How can a small protein grip a surface where bulky aromatic rings lie among charged groups, amides and exposed loops? Covering the rings keeps them from water, but any polar group buried with them needs a new partner. This is the problem posed by the tail completion protein of an uncultured Caudovirales phage, approached here with a 77-residue minibinder.

The target sequence: MPPPTFFSFRTVLENKVAEYLAPLFPGVTVNKGVTDDIRVIPIIIAHAESSQSVPDLGSNTLGNYTANLKLYIYSSADDETLETHRARVVEVIGAMRDVIALQALWNPSTDGQLYDLWIANDEEGMSQRRYGNVIEYTVWGVMPTAP

The starting binder: SRFRRYGKPIAIIVRDDDDELIVSAFYRLRDANGREFVQRDIISFDEFLREFSGYDYEISQIREDRYLVRFLDDFDN

Predicted starting complex, target first:
């Protein structure tokens, strides 16, 4: 049986965003999915927490989805200033604004397509050892409907 | 026309990029082997108006810089 379409959409999304961001941030680890043990910092983690089927995106068709994508960005407060961390966050947000460049990573024959994404939230947190941001995106896309 | 070549788009999103309207139209097509793929076609808003002038559609704003085109007619012929 093929995997559930919600899971497949989220998996493709995480993979493509990580693939897109990794070359743009040399020296920063870029991972995907849930991770409980973050030992390599600085890091960007792309995690698609939820998705929902949305049949009415202007032309009722199967395979349309929305998702909530979170980018977790952590930096070592021991090794970097808050200013350096915040500059990285701004650069990630800027990179994610170029939706057309991000869309180019989707293979239209196997991955479906990214329709669009936009920022929904950005929250900053700090501790004595780490600076962190969680950036949330609303994502619209499509998956293949037939084998 | 794109409709004749590609059929009905499965989604059309208009982006306002620094006061320029850029239209992304998406089509579900099949290759020579029958495999499904989704083609993205990026056109100007002027091109969108020309390509779809004969069809009934509604443009709704979904956020400050994004619009969704919804066709009011069934293109299935």
């Amino acid at each position: 049986m093929p995997p559930p379409t919600f899971f497949s959409f989220r998996t493709v999304l995480e993979n493509k965003v990580a693939e897109y961001l990794a070359p743009l941030f040399p020296g920063v680890t870029v991972n995907k999915g849930v991770t409980d043990d973050i030992r390599v910092i600085p890091i960007i983690i792309a995690h698609a927490e939820s998705s929902q089927s949305v049949p009415d995106l202007g032309s009722n068709t199967l395979g349309n989805y929305t998702a909530n994508l979170k980018l977790y960005i952590y930096s070592s407060a021991d090794d970097e200033t808050l200013e350096t961390h915040r500059a990285r966050v701004v650069e990630v947000i800027g990179a994610m604004r170029d939706v057309i460049a991000l869309q180019a990573l989707w293979n239209p024959s196997t991955d479906g397509q990214l329709y669009d994404l936009w920022i929904a939230n950005d929250e900053e947190g700090m501790s004595q050892r780490r600076y962190g941001n969680v950036i949330e995106y609303t994502v619209w896309g499509v998956m293949p409907t037939a084998p | 026309s794109r409709f004749r070549r590609y059929g009905k788009p499965i989604a059309i999103i208009v982006r306002d990029d620094d006061d320029e309207l850029i239209v992304s139209a998406f089509y579900r097509l099949r290759d020579a082997n029958g495999r499904e793929f989704v083609q993205r076609d990026i056109i100007s808003f002027d091109e969108f108006l020309r390509e779809f002038s004969g069809y009934d559609y509604e443009i709704s704003q979904i956020r400050e810089d994004r619009y969704l085109v919804r066709f009011l007619d069934d293109f299935d012929n």

Every structure and binding effect described here is computed, not measured. Each round changes the best design so far and is judged against it.

Would F26N be predicted to engage the target better than the starting design? No, far worse. The binder's strand residue Phe26 rests against target Gln113 and Tyr115, while asparagine reaches only Tyr115. New hydrogen bonds elsewhere apparently cannot replace a broad nonpolar ring.

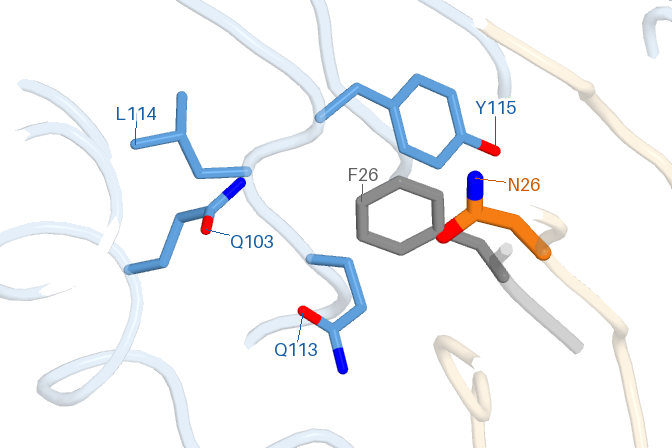
F26N near target Gln113 and Tyr115, with the old side chain gray, the new one orange and target residues blue. Each close-up shows one of several predicted models, with close polar atoms joined by dashes; the description keeps to bonds found in a majority of the models.

Is R66V estimated to strengthen, weaken or preserve binding? It preserves it, and is not adopted. Valine gives up the salt bridge from binder Arg66 to target Asp116, but binder Arg15 forms one instead, which may compensate.

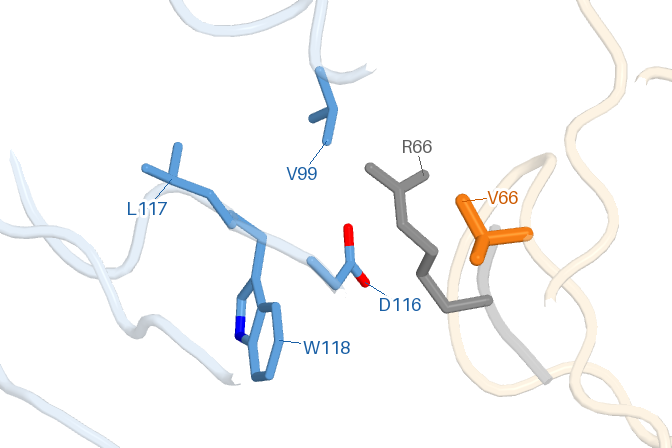
R66V near target Asp116 and Trp118.

Is the I62Y variant a stronger binder in the model? Yes, and it becomes the best design so far. Like isoleucine, tyrosine at this strand position lies against target Trp118 and Trp140, but it also hydrogen-bonds to target Asp116. A ring with a polar tip plausibly suits this mixed patch.

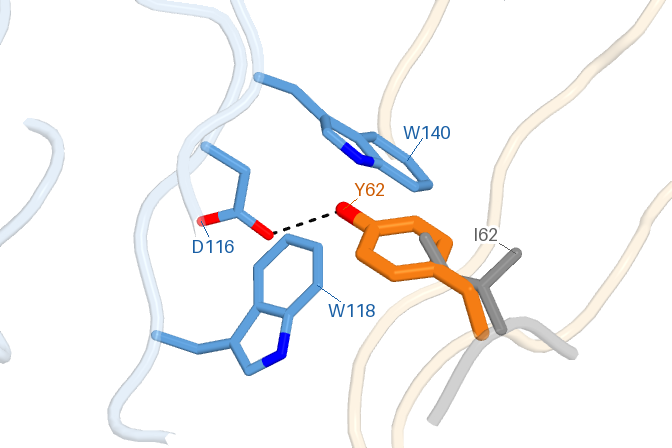
I62Y with target Asp116, Trp118 and Trp140.

Does R15A/Y62F/R66H/D76W strengthen predicted binding? No, it gets much weaker, and the model cannot place the binder reliably. The changes remove the binder's Tyr62 hydroxyl and Arg66, both partners of target Asp116, along with its possible substitute, Arg15. That may leave the acid unsatisfied, though no single change can be blamed.

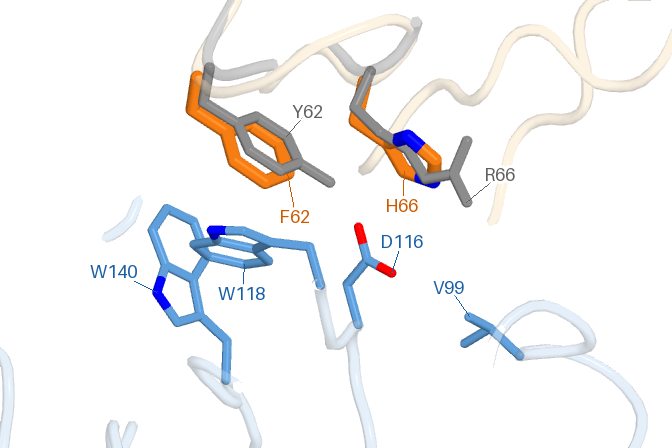
Y62F and R66H near target Asp116, Trp118 and Trp140.

Would the model prefer D17L/R40L for engaging the target? Yes, and both changes carry forward. Binder Leu40 still touches target Gln103, without arginine's hydrogen bond, while position 17 has no steady contact before or after. Nonpolar packing may be enough beside this target helix, but the two effects cannot be separated.

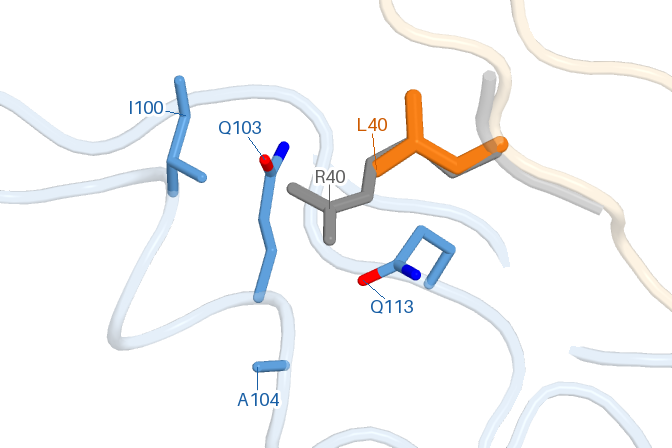
R40L near target Ile100 and Gln103.

What is the estimate for R35F/E36Q: stronger, weaker or unchanged binding? Weaker. Binder Glu36 sits against the target's Pro144 and Thr145 and hydrogen-bonds to the latter, whereas glutamine only grazes that loop. Position 35 makes no steady contact either way, so the loosened loop is the likelier, though unproven, cause.

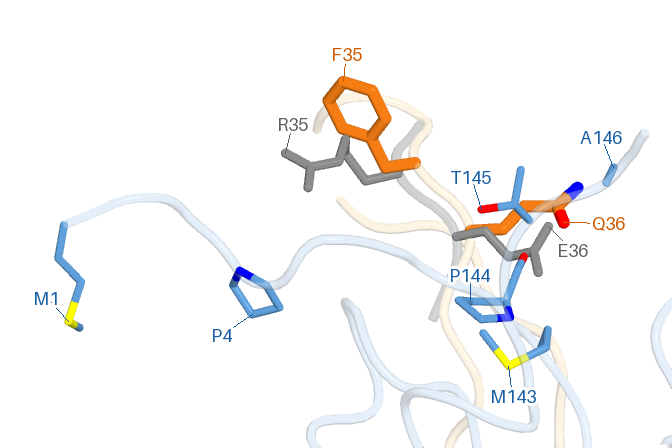
R35F/E36Q near target Pro144, Thr145 and Ala146.

Is the R28H variant predicted to bind more strongly? No, much more weakly. Binder Arg28 hydrogen-bonds to the backbone of target Leu62, while the shorter histidine merely leans on that residue. Binder Glu36 also loses part of its hold, suggesting that arginine's reach helps organize this edge.

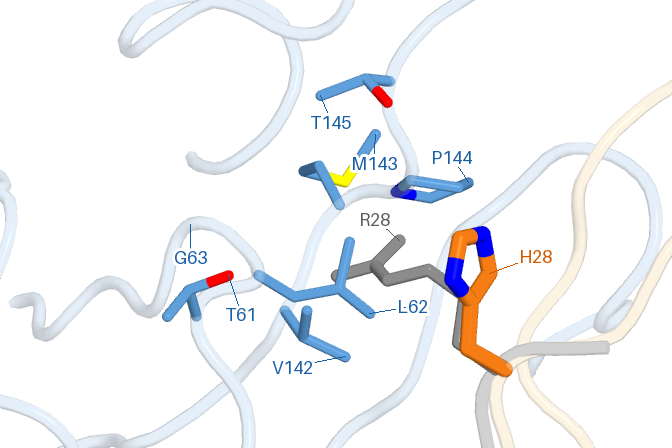
R28H near target Leu62, Pro144 and Thr145.

Does A11P/A25L/N33D/F75L strengthen computed binding? Yes, and all four changes are kept. Binder Ala11 touches target Tyr115, and proline's nonpolar ring extends that contact to Trp140. As the binder shifts, its Ile13 also reaches Trp140, and its Arg15 pairs with target Asp116. The other changed positions make no steady contact, but may still contribute to the shift.

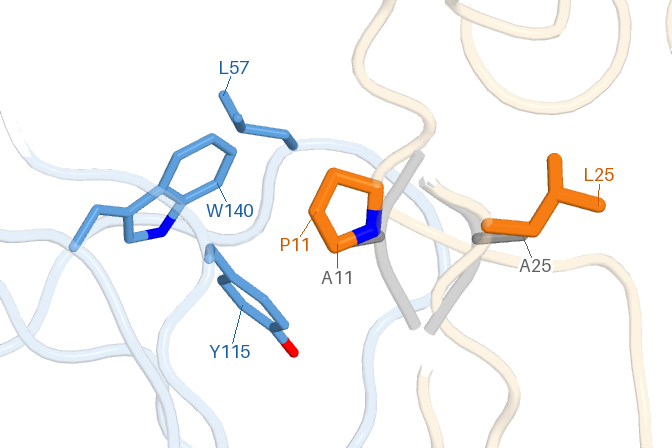
A11P and A25L, with target Tyr115 and Trp140.

Would I13V/F26Y/F37Y/Y62H be favored for binding in the model? No, it fares far worse. Binder Val13 loses isoleucine's contacts with target Tyr115 and Trp140, and binder His62 trades target Asp116 and Trp118 for Trp140. The binder's Tyr37 keeps the old contacts, and its Tyr26 leaves target Gln113 but hydrogen-bonds to Gln103 and the Tyr115 backbone. Lost packing may outweigh those bonds.

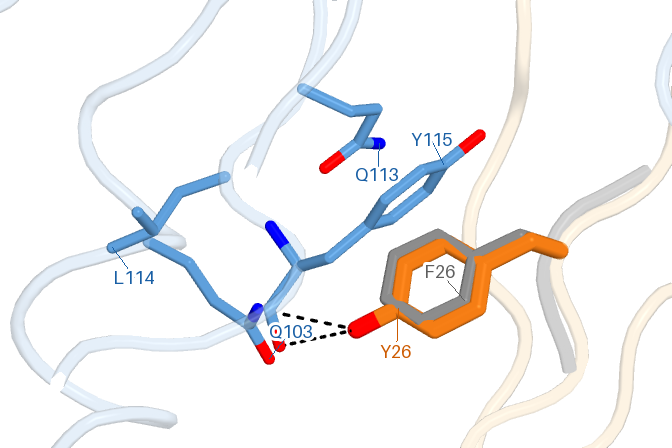
F26Y near target Gln103, Gln113 and Tyr115.

Is R35E expected to strengthen, weaken or preserve binding? It weakens it greatly, by this estimate. Both side chains only brush the target's tail around Thr145, so local contacts explain little. The charge reversal comes with a shifted pose, in which binder Pro11 and Ile13 leave target Tyr115.

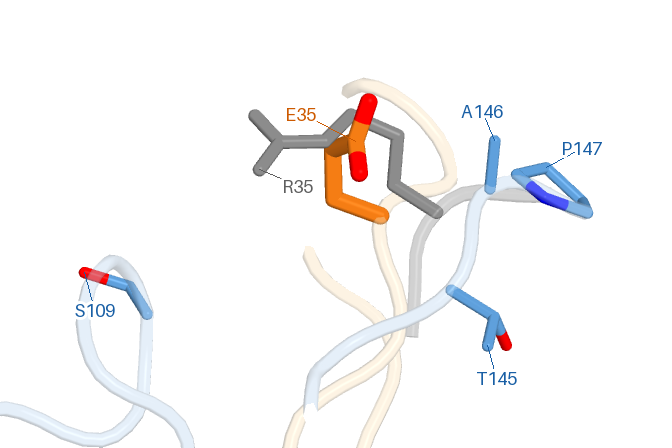
R35E near target Thr145, Ala146 and Pro147.

Is the F26V variant computed to be a stronger binder? No, a far weaker one, with no dependable bound arrangement. Valine is nonpolar but probably too small to span target Gln113 and Tyr115 as phenylalanine does. Together with the asparagine result, this suggests that size and shape matter here.

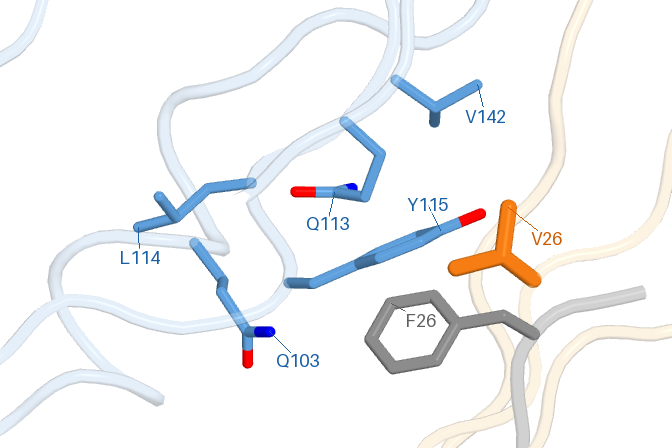
F26V near target Gln113 and Tyr115.

Does I10M/V38E improve predicted binding? No, it weakens it. Binder position 10 moves from target Gly58 onto Tyr115 and Trp140, and binder Glu38 hydrogen-bonds to the Tyr115 that valine simply touched. Meanwhile, binder Pro11 and Ile13 lose that ring. Displaced packing, or a charge beside the nonpolar target Val142, could explain the cost.

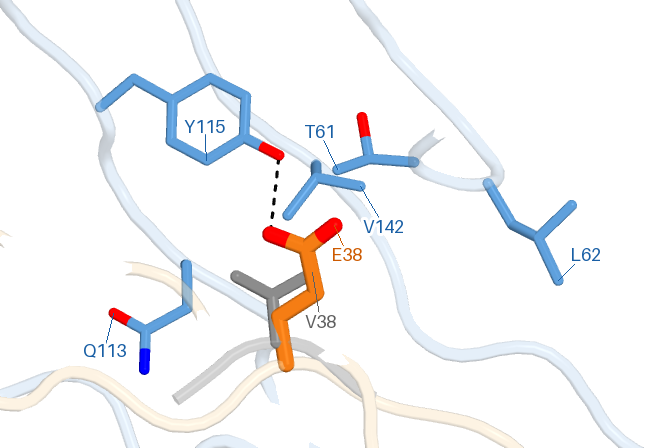
V38E near target Thr61, Tyr115 and Val142.

Would I10V/L17I be the predicted choice for engaging the target? No, the best design so far does better. Shortening binder Ile10 moves its contact from target Gly58 to Ser59, and position 17 only skims target Ile100 either way. These small differences do not clearly explain the result.

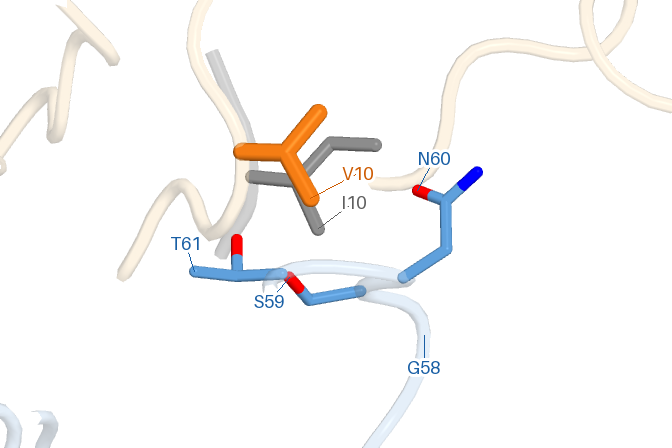
I10V beside target Gly58 and Ser59.

How is L17Y/F26V/V38K/L40N estimated to affect binding? It weakens it greatly, leaving no credible pose. F26V is already predicted to be very costly alone. Lysine and asparagine also replace nonpolar binder side chains facing target Val142 and Gln103, but their share is unknown.

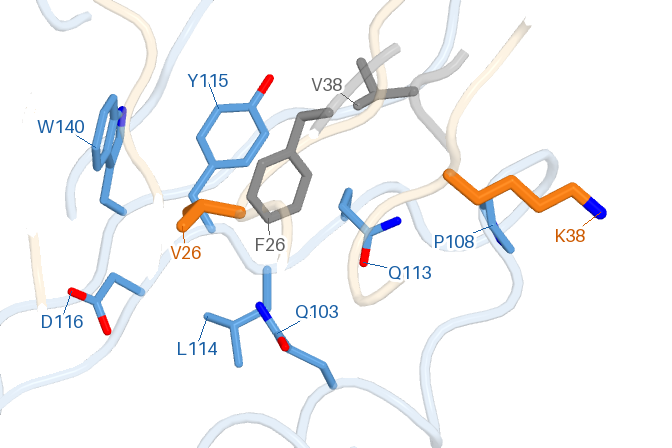
F26V and V38K, laid onto the earlier design's pose, near target Gln113 and Tyr115.

Is the F37V variant a stronger binder by prediction? No, a weaker one. The binder's Phe37 spans target Pro108, Ser109 and Pro144, while valine reaches only Pro108. Aromatic rings pack well against proline, and this one seems wide enough to bridge two loops.

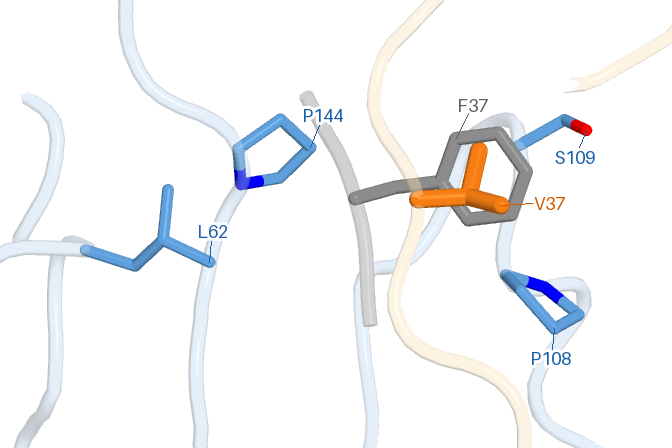
F37V with target Pro108, Ser109 and Pro144.

Does R28E/E36N strengthen modelled binding? No, it gets weaker. Binder Arg28, by now hydrogen-bonded to target Tyr115, gives way to a glutamate that bonds to target Ser59 and Thr61. Binder Asn36 keeps the backbone bonds to target Thr145. Binder Pro11 and Ile13 again leave Tyr115, a plausible source of the loss.

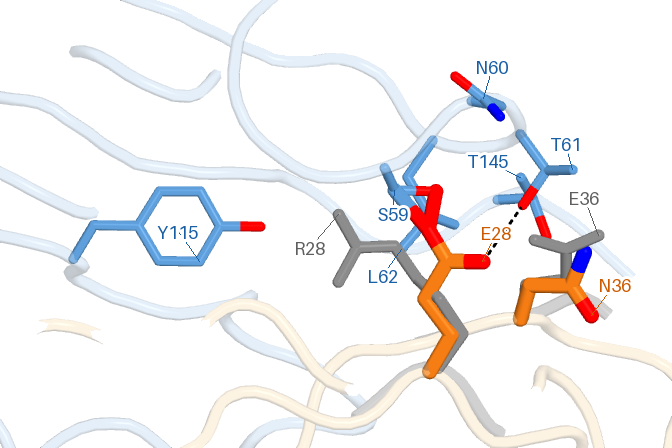
R28E/E36N near target Ser59, Thr61, Tyr115 and Thr145.

Would P11A/I22L/R63E/R66Y be preferred in the predictions? No, it is far worse. Binder Ala11 loses proline's fit against target Tyr115 and Trp140, although binder Leu22 settles onto target Ile100. Binder Glu63 still touches target Trp118, and binder Tyr66 replaces the salt bridge to target Asp116 with packing. Since R66V is tolerated earlier, that bridge alone may not account for the drop. Thinner aromatic coverage and an added acid near Asp116 could both contribute.

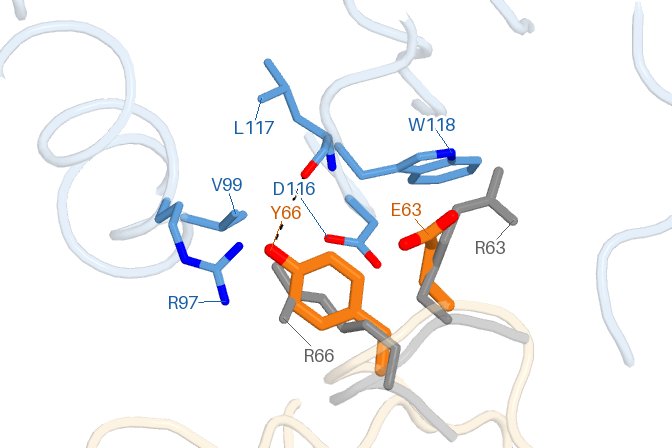
R63E and R66Y near target Asp116 and Trp118.

The best design overall carries I62Y, D17L/R40L and A11P/A25L/N33D/F75L. It is predicted to bind far better than the start, with a confidently modelled interface.

Its sequence: SRFRRYGKPIPIIVRDLDDELIVSLFYRLRDADGREFVQLDIISFDEFLREFSGYDYEISQYREDRYLVRFLDDLDN

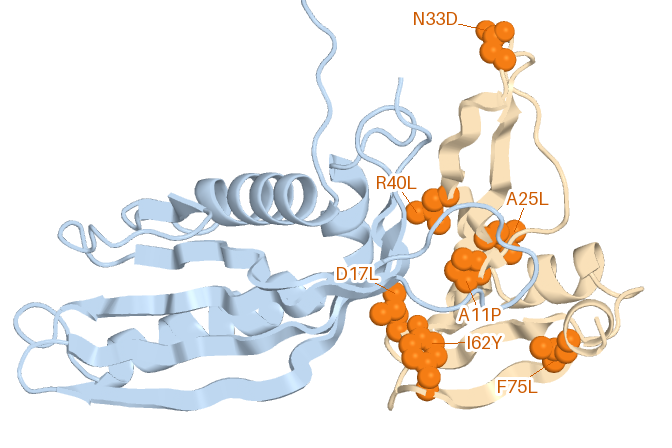
The final complex, with the target pale blue, the binder pale orange and side chains that differ from the start as orange spheres.

What does this target want from a binder? The predictions favor close nonpolar coverage of its Tyr115 and Trp140, supplied by binder Pro11, Ile13, Phe26, Val38 and Leu68. Phenylalanine is favored at binder position 26 and also at 37, where it bridges two target prolines. Binder Leu40 and Ile42 rest against the target helix at Gln103 and Ile100.

Polar groups are favored where they have partners. Binder Tyr62 covers target Trp118 while hydrogen-bonding to Asp116, and an arginine at binder position 15 or 66 answers that acid's charge. Binder Arg28 supplies a long hydrogen-bond donor, and the backbone of binder Glu36 holds target Thr145.

The predictions argue against shrinking either phenylalanine, replacing Arg28, reversing the charge at binder position 35 and, less certainly, charging position 38 or stripping target Asp116 of all its partners. New hydrogen bonds appear to be a poor trade when they cost packing on the target's aromatic rings.